The target was a cyanobacterial acylphosphatase, a small enzyme that hydrolyses acyl phosphates.

Target sequence: MEQIRAVVHGVVQGVGFRYHTRHTAQQLGVKGFVRNQPDGTVEIVAVGTSDQLNSLLDWANQGPVSAQVTKVEVDPHTGSAHFDDFTIER

The site combined a glycine-rich loop, the adjoining helix and nearby loop and strand residues. A 93-residue minibinder lay across it.

Starting binder sequence: MKKVRKIKGKLAGEEWTFEIFKQKKGEYLVEGTPDKKNPDDFILLIVKKEKDALKMIKEFKGMEPEDVEDWIEDMKKNKELFEKAKKEFEKEQ

Modelled complex:
């Protein structure tokens, strides 16, 4: 199991990004959360296998059809709470 | 800009009207408003294909109320951005 933090840039708030991220993560079996950040980006914290996380990141670089993703920055996640599911944080 | 479809649907217990407009070349604007025309509540999307607009409207109708409310709240927080995008969409006709 690996842990990552991704920050998604672009026109990504108000376009259903969090909803579709949760749906995709649940389909892949990825745990963690997604939330809007005050600077207009979307933060994803995700735990899964390398293949699961790569699939989620591949999706995030495209986003839902309503979004315009310009950049996804990925870092290893250094803080961890245990995740039982994938949730939208508010 | 030409309206190509009008669809009604229930979101979070409230009746909404969605209108899909086609730009002369390519893109589609989806505009949703609650039937009581609350100017603070709206859905605005620009997509490349009509089938994507229809898919998004179908997804809205199947969403849990909390998710619908979150999306609408996000749109209100970004209202100026979406109004600017709509004006630019209309001008390119």
């Amino acid at each position: 199991m690996e842990q990552i933090r991704a920050v998604v840039h672009g026109v990504v708030q108000g376009v259903g990004f969090r909803y579709h991220t949760r749906h995709t993560a649940q389909q892949l079996g990825v745990k963690g959360f997604v939330r809007n950040q005050p600077d207009g980006t979307v933060e994803i914290v995700a735990v899964g296998t390398s293949d699961q996380l790569n699939s989620l990141l591949d999706w995030a670089n495209q986003g839902p059809v309503s979004a315009q993703v310009t950049k996804v920055e990925v870092d290893p996640h250094t803080g961890s709470a245990h995740f039982d599911d994938f949730t939208i944080e508010r | 800009m030409k309206k190509v479809r009008k669809i009604k649907g229930k979101l979070a217990g409230e009746e909404w009207t969605f209108e899909i407009f086609k730009q002369k070349k390519g893109e589609y604007l989806v505009e949703g408003t609650p039937d009581k025309k609350n100017p603070d509540d709206f859905i605005l999307l620009i997509v490349k294909k009509e089938k994507d607009a229809l898919k998004m409207i179908k997804e809205f109708k199947g969403m849990e109320p909390e998710d619908v409310e979150d999306w609408i709240e996000d749109m209100k927080k970004n209202k100026e951005l979406f109004e600017k995008a709509k004006k630019e969409f209309e001008k390119e006709q």

Every structure and outcome here was a computed prediction, not a laboratory measurement.

At the start, the binder's second helix set Trp71, Met75 and Phe82 against the target's Gly14–Val15–Gly16 loop, while its Asp67, Asp70 and Asp74 paired with target Arg22, Arg90 and Arg18, respectively. Binder Val47, Asp52 and Met56 gathered around target Val65. This design was the first reference, meaning the best binder so far, on which each step's mutations were made.

Step 1 was W71F, in the second helix. The tryptophan had hydrogen-bonded to the backbone of target Gly14 and rested against Val15, Gly16 and His20. In this binder, the mutation was predicted to reduce binding sharply. No reliable bound arrangement emerged. Phenylalanine is smaller and lacks the indole NH, so it probably sacrificed both packing and the hydrogen bond.

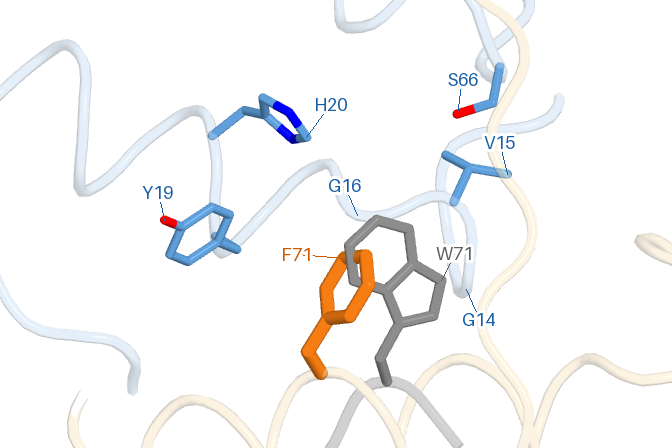
W71F beside target Gly14, Val15, Gly16 and His20, with the old side chain gray, the new one orange and target residues blue. Dashes in these pictures mark polar contacts in a single prediction; some don't hold up in repeat predictions, and the text doesn't count them.

Step 2, M75N, replaced a second-helix methionine that lay against target Gly14. The modelled interface became weaker. Asn75 only grazed Gly14, suggesting that the shorter, polar side chain gave up packing here without gaining anything in return.

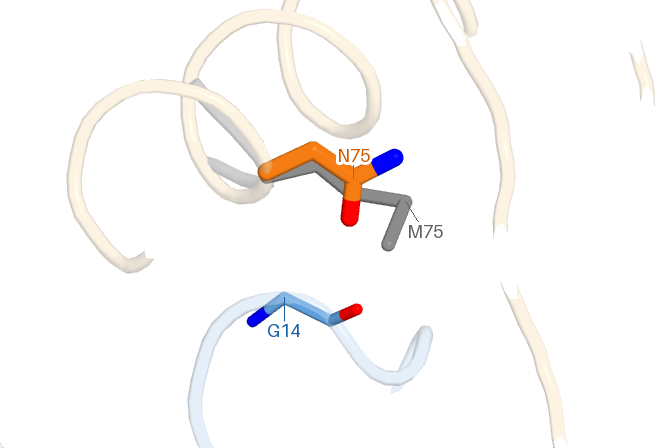
M75N beside target Gly14.

Step 3 combined L45H, M56S, E59Y and W71Q. Leu45 had brushed target Ser66, Met56 had leaned on Val65, Glu59 had hydrogen-bonded to His20, and Trp71 had held the glycine-rich loop. By the model's reckoning, the variant was a far weaker binder than the reference. It could not be placed with confidence. Losing the indole was a plausible cause, though the four effects could not be separated.

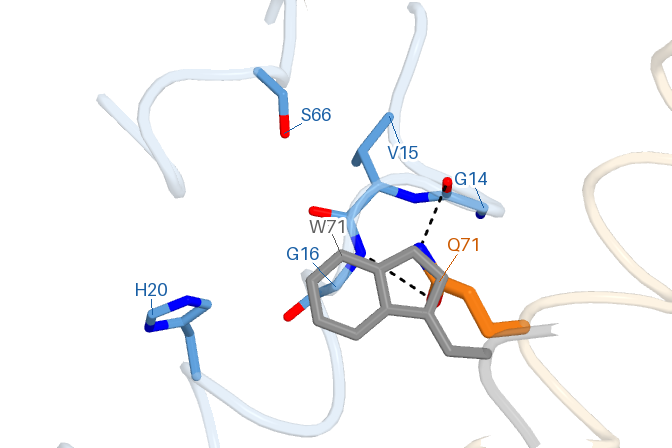
W71Q among target Gly14, Val15, Gly16, His20 and Ser66.

Step 4 made M56P in the first helix, where methionine had contacted target Val65. It yielded a binder expected to grip the target much less firmly. No dependable complex was found. Proline lacks the backbone NH that a helix uses, so it may have distorted the helix besides removing a nonpolar contact.

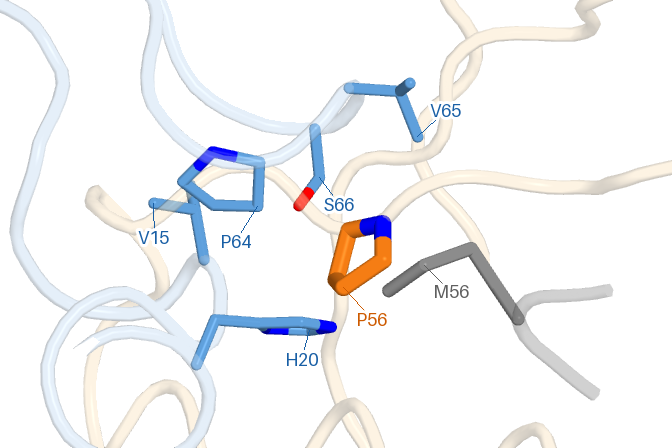
M56P laid onto the earlier design's pose, near target Val15, His20, Pro64, Val65 and Ser66.

Step 5 brought R5K, E31D, F60L and D67Y. Of the old residues, only Asp67 in the second helix had steadily touched the target, lying against Tyr19 and forming a salt bridge with Arg22. Following these mutations, the target was predicted to be bound better, and the variant became the reference. Tyr67 packed against target Tyr19, Arg22 and Ile88 and hydrogen-bonded to Arg22, while the other three still made no lasting contact. Binder Asn78 gained a hydrogen bond to target Gln13, and Trp71 shifted its packing from His20 to Gly14. The tyrosine's broad ring and polar tip offered a likely explanation, although this step did not isolate it.

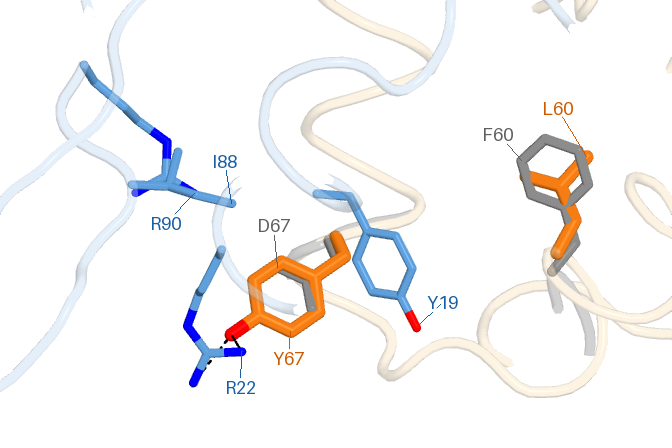
D67Y and F60L with target Tyr19, Arg22, Ile88 and Arg90.

Step 6 applied W71F to the new reference, in which Trp71 covered target Gly14, Val15 and Gly16 and bonded to the Gly14 backbone. In this binder, the mutation greatly reduced predicted binding. Again no trustworthy pose appeared, so an aromatic ring alone seemed insufficient at this position.

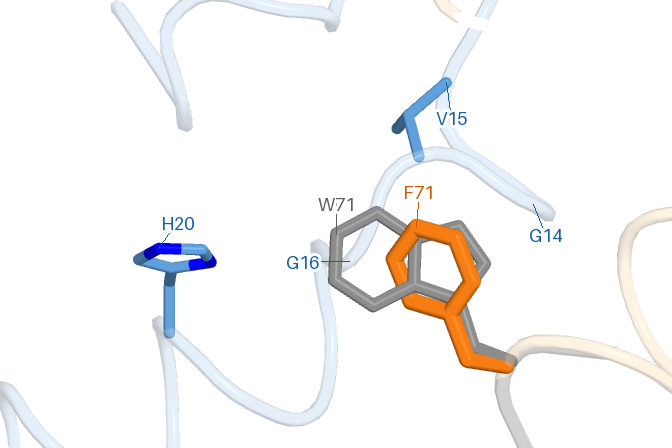
W71F beside target Gly14, Val15, Gly16 and His20.

Step 7 was F82H, farther along the second helix, where phenylalanine had rested on target Gly14 and Val15. The computed interface became weaker. His82 hydrogen-bonded to the backbone of target Gln13, and binder Leu81 met target Val11. These gains apparently did not repay the loss of a nonpolar ring against the loop.

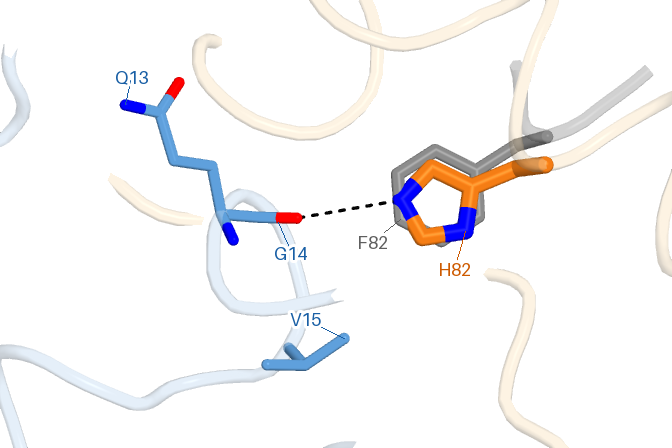
F82H near target Gln13, Gly14 and Val15.

Step 8 combined L45A, I46Q, M56Q and E66M. In the fourth strand, Leu45 had skimmed target Ser66, and Ile46 both Val65 and Ser66. Met56 had packed against Val65, and binder Glu66 had just reached target Arg90. The model judged the variant a far weaker binder than the reference. It had no convincing placement, perhaps because removing several hydrophobic side chains undermined both the binder's fold and its cover for Val65.

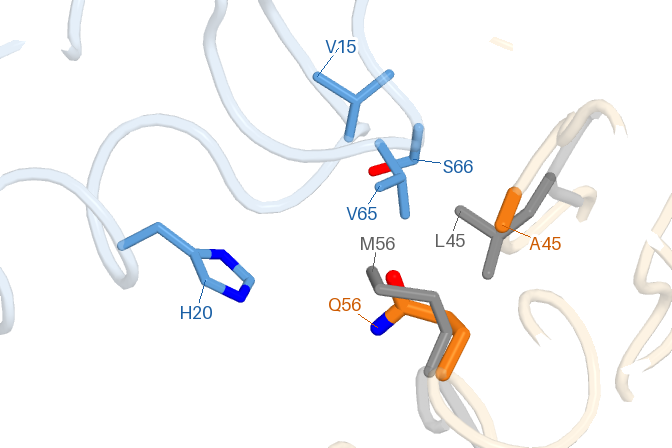
M56Q and L45A laid onto the earlier design's pose, with target Val15, His20, Val65 and Ser66.

Step 9, K61A, trimmed a first-helix lysine with no lasting target contact. It yielded a binder expected to grip about as firmly as the reference, which was retained. Ala61 also stayed clear of the target. Elsewhere, binder Glu66 gained a salt bridge to Arg90 and Asn78 lost its bond to Gln13, with no evident net effect.

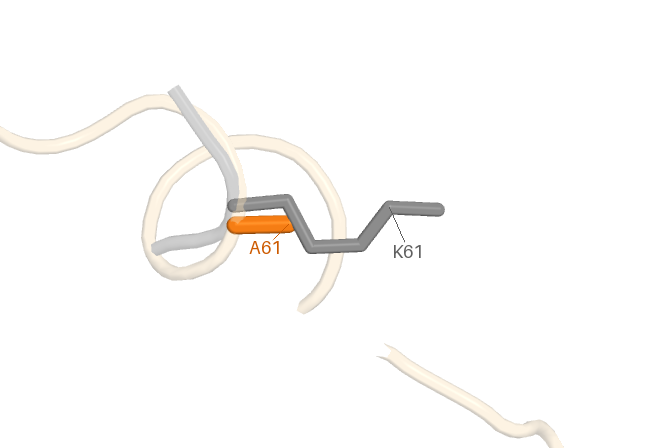
K61A, with no target residue close enough to be drawn.

Step 10 made M75N in the current reference, where methionine still lay against target Gly14. Following the mutation, the target was predicted to be bound better, and Asn75 was carried forward. This time it hydrogen-bonded to the Gly14 backbone, as did binder Asp74, while Leu45 settled against target Ser66 and Phe82 lost touch with Val15. The contrast with step 2 suggested that the mutations of step 5 had altered the fit enough for the short amide to reach a partner.

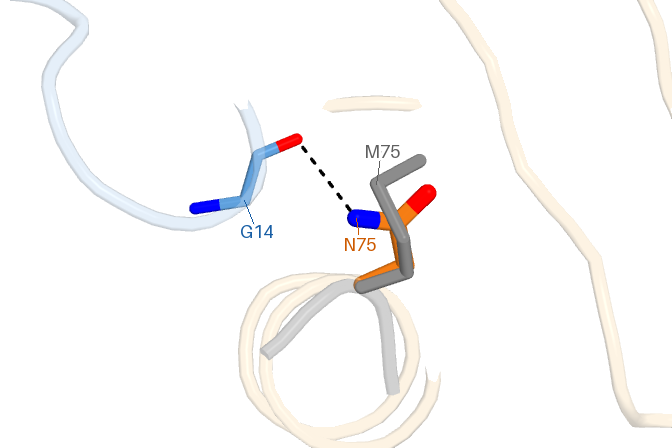
M75N next to target Gly14.

Step 11 combined L44F, E59R, E66M and D74I. Leu44 had grazed target Gly14, Glu59 had bonded to His20, and Glu66 had paired with Arg90. Asp74 had formed a salt bridge with target Arg18 and hydrogen bonds to Asn36 and the Gly14 backbone. In this binder, the set was predicted to reduce binding severely. The pose became uncertain. Stripping acidic groups from a surface facing arginines was a likely cause, but no single mutation could be blamed.

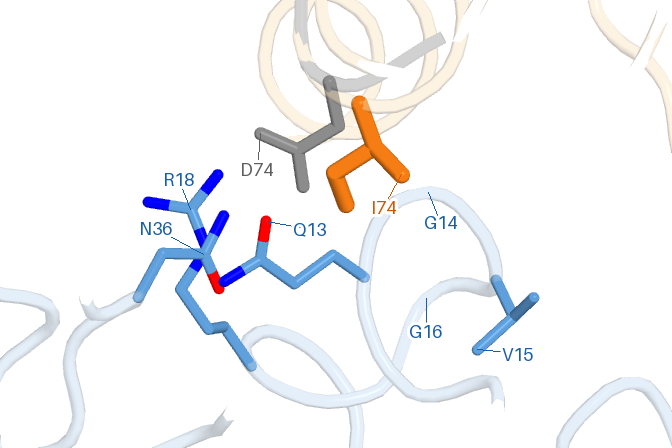
D74I laid onto the earlier design's pose, near target Gly14, Arg18 and Asn36.

Step 12 brought K3L, L54I, Y67D and E88Q. Only Tyr67 had steadily engaged the target, at Tyr19, Arg22 and Ile88. Under these mutations, the modelled interface became much weaker. Asp67 recovered the salt bridge to Arg22 but none of the ring's packing. Binder Phe82 left Gly14, while Asn78 gained a bond to the Gln13 backbone. The result agreed with step 5 in pointing to tyrosine, though other mutations again came with the change.

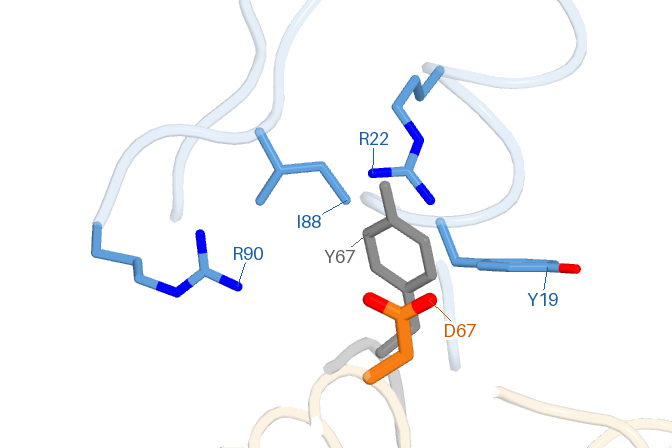
Y67D with target Tyr19, Arg22, Ile88 and Arg90.

Step 13 was A85L, late in the second helix, where alanine had made no persistent contact. By the model's reckoning, the variant was a stronger binder, and it became the reference. Leu85 reached target Val11, Phe82 regained Val15, and Leu45 lost its packing against target Ser66. The longer side chain probably extended the hydrophobic patch across a gap that a methyl group could not span.

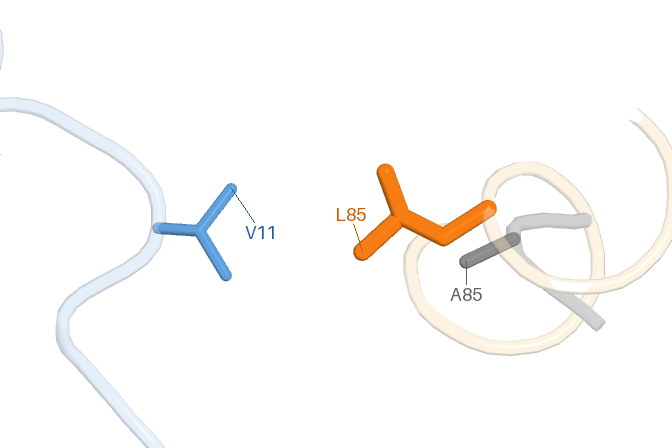
A85L beside target Val11.

Step 14, N78S, shortened a second-helix residue that had hydrogen-bonded to target Gln13. It gave a binder expected to hold the target less firmly. Ser78 found no steady partner, presumably because its hydroxyl fell short of where the amide had reached.

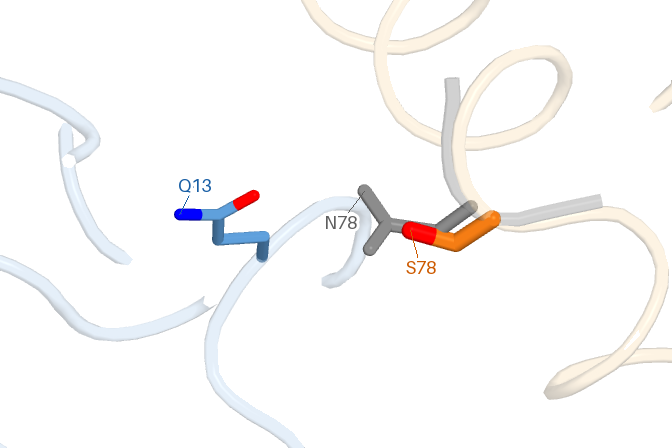
N78S near target Gln13.

Step 15 was L54I, at a first-helix position with no regular target contact. Afterwards, the target was predicted to be bound about as well as before, and the reference stood. Ile54 likewise stayed out of the interface, where an exchange of similar nonpolar residues seemed to matter little.

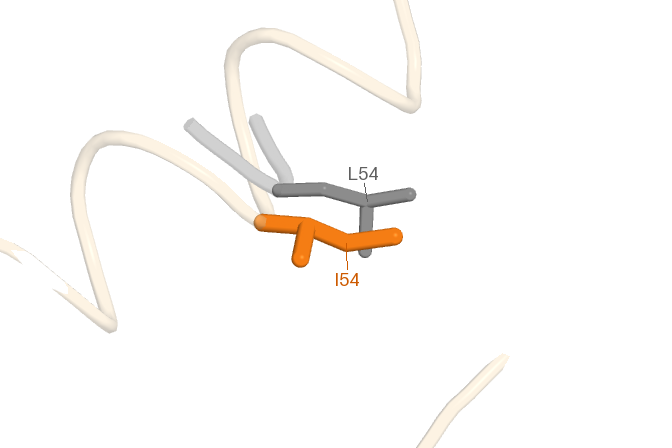
L54I, with no target residue near enough to show.

Step 16 made F82H in the reference that now carried Asn75 and Leu85. Phe82 had lain against target Gly14 and Val15. In this binder, the mutation cut predicted binding sharply. His82 held no steady contact, and the links from binder Asp74 to the Gly14 backbone, Asn78 to Gln13 and Leu85 to Val11 were lost, although Lys77 gained a bond to Gln13. The phenyl ring appeared to seat this whole stretch of helix against the target loop.

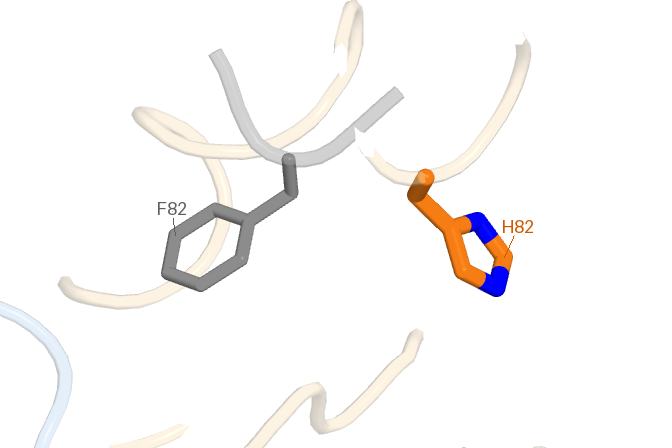
F82H with the old binder laid onto the new pose and no target residue close enough to be drawn.

Step 17 combined G9L, P39L, D74E and N78R. Binder Gly9 and Pro39 had lacked steady contacts, whereas Asp74 had engaged target Gly14, Arg18 and Asn36, and Asn78 had bonded to Gln13. The computed interface became far weaker. Glu74 kept Gly14 and Arg18 but lost Asn36, and Arg78 merely brushed target Gln13, Asp39 and Gly40. Binder Leu45 and Tyr67 gained packing against Val15 and Arg22, respectively. The longer polar side chains may have fitted poorly, or the new leucines, neither engaging the target, may have strained the fold.

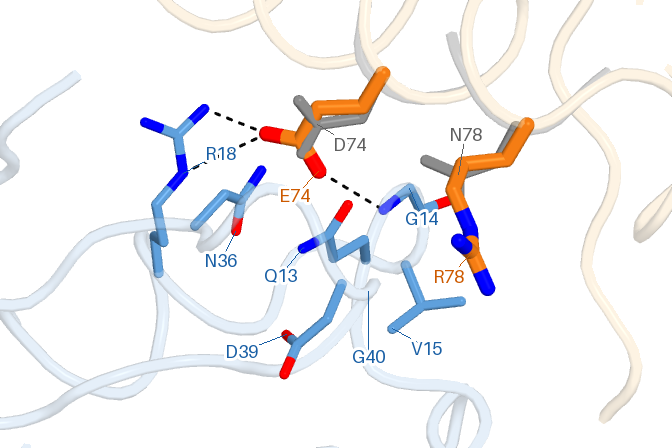
D74E and N78R with target Gln13, Gly14, Arg18, Asn36, Asp39 and Gly40.

Step 18 brought V47Q, Y67I, D74N and L85F. Val47 had rested on target Val65 and Ser66, and Leu85 on Val11. Tyr67 had engaged Tyr19, Arg22 and Ile88, and Asp74 had linked Gly14, Arg18 and Asn36. The model rated the variant a far weaker binder than the reference. No credible pose remained. Losing the charge opposite Arg18 may have contributed, but all four mutations altered interface positions.

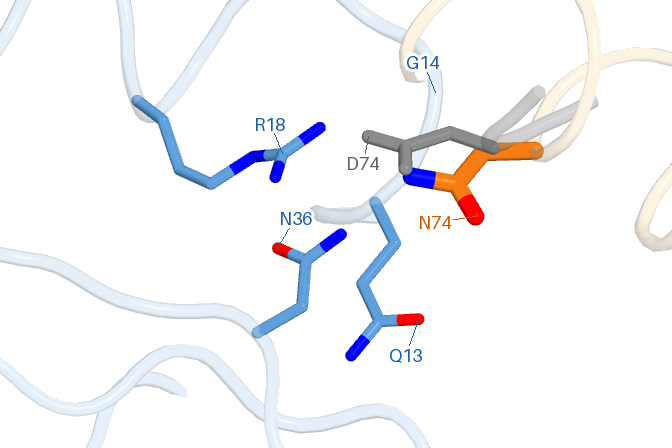
D74N near target Gln13, Gly14, Arg18 and Asn36.

The best design overall was the reference from step 13, carrying R5K, E31D, F60L, D67Y, M75N and A85L. It was predicted to bind far better than the start, and its interface was modelled with confidence.

Final binder sequence: MKKVKKIKGKLAGEEWTFEIFKQKKGEYLVDGTPDKKNPDDFILLIVKKEKDALKMIKELKGMEPEYVEDWIEDNKKNKELFEKLKKEFEKEQ

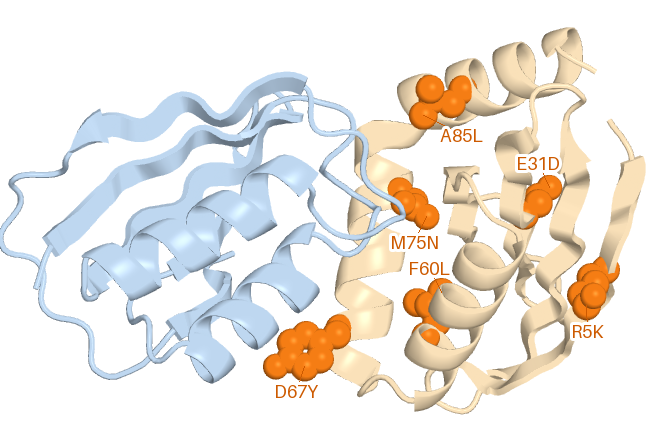
The whole final complex, with the target pale blue, the binder pale orange and side chains that differ from the start as orange spheres.

Taken together, the predictions favored a binder helix laid along the target's glycine-rich loop. They preferred tryptophan at binder position 71, for its broad surface and backbone hydrogen bond, a nonpolar phenylalanine at 82, and a leucine at 85 to reach target Val11. Asparagine at 78 supplied the reach to bond with target Gln13. Asparagine at 75 helped only in the later background, and its bond to Gly14 was not among the final design's steady contacts.

On the less direct evidence of combined mutations, the predictions also favored tyrosine at 67 against target Tyr19, Arg22 and Ile88, and a short acidic side chain at 74 for Arg18 and Asn36. Every reference kept nonpolar Val47 and Met56 against target Val65, Glu59 by His20, and Asp70, which paired with Arg90 in the final complex. The predictions argued against a smaller side chain at 71, a polar ring at 82, serine at 78, proline at 56 in the first helix, and sets of mutations that removed the acidic groups facing the target's arginines.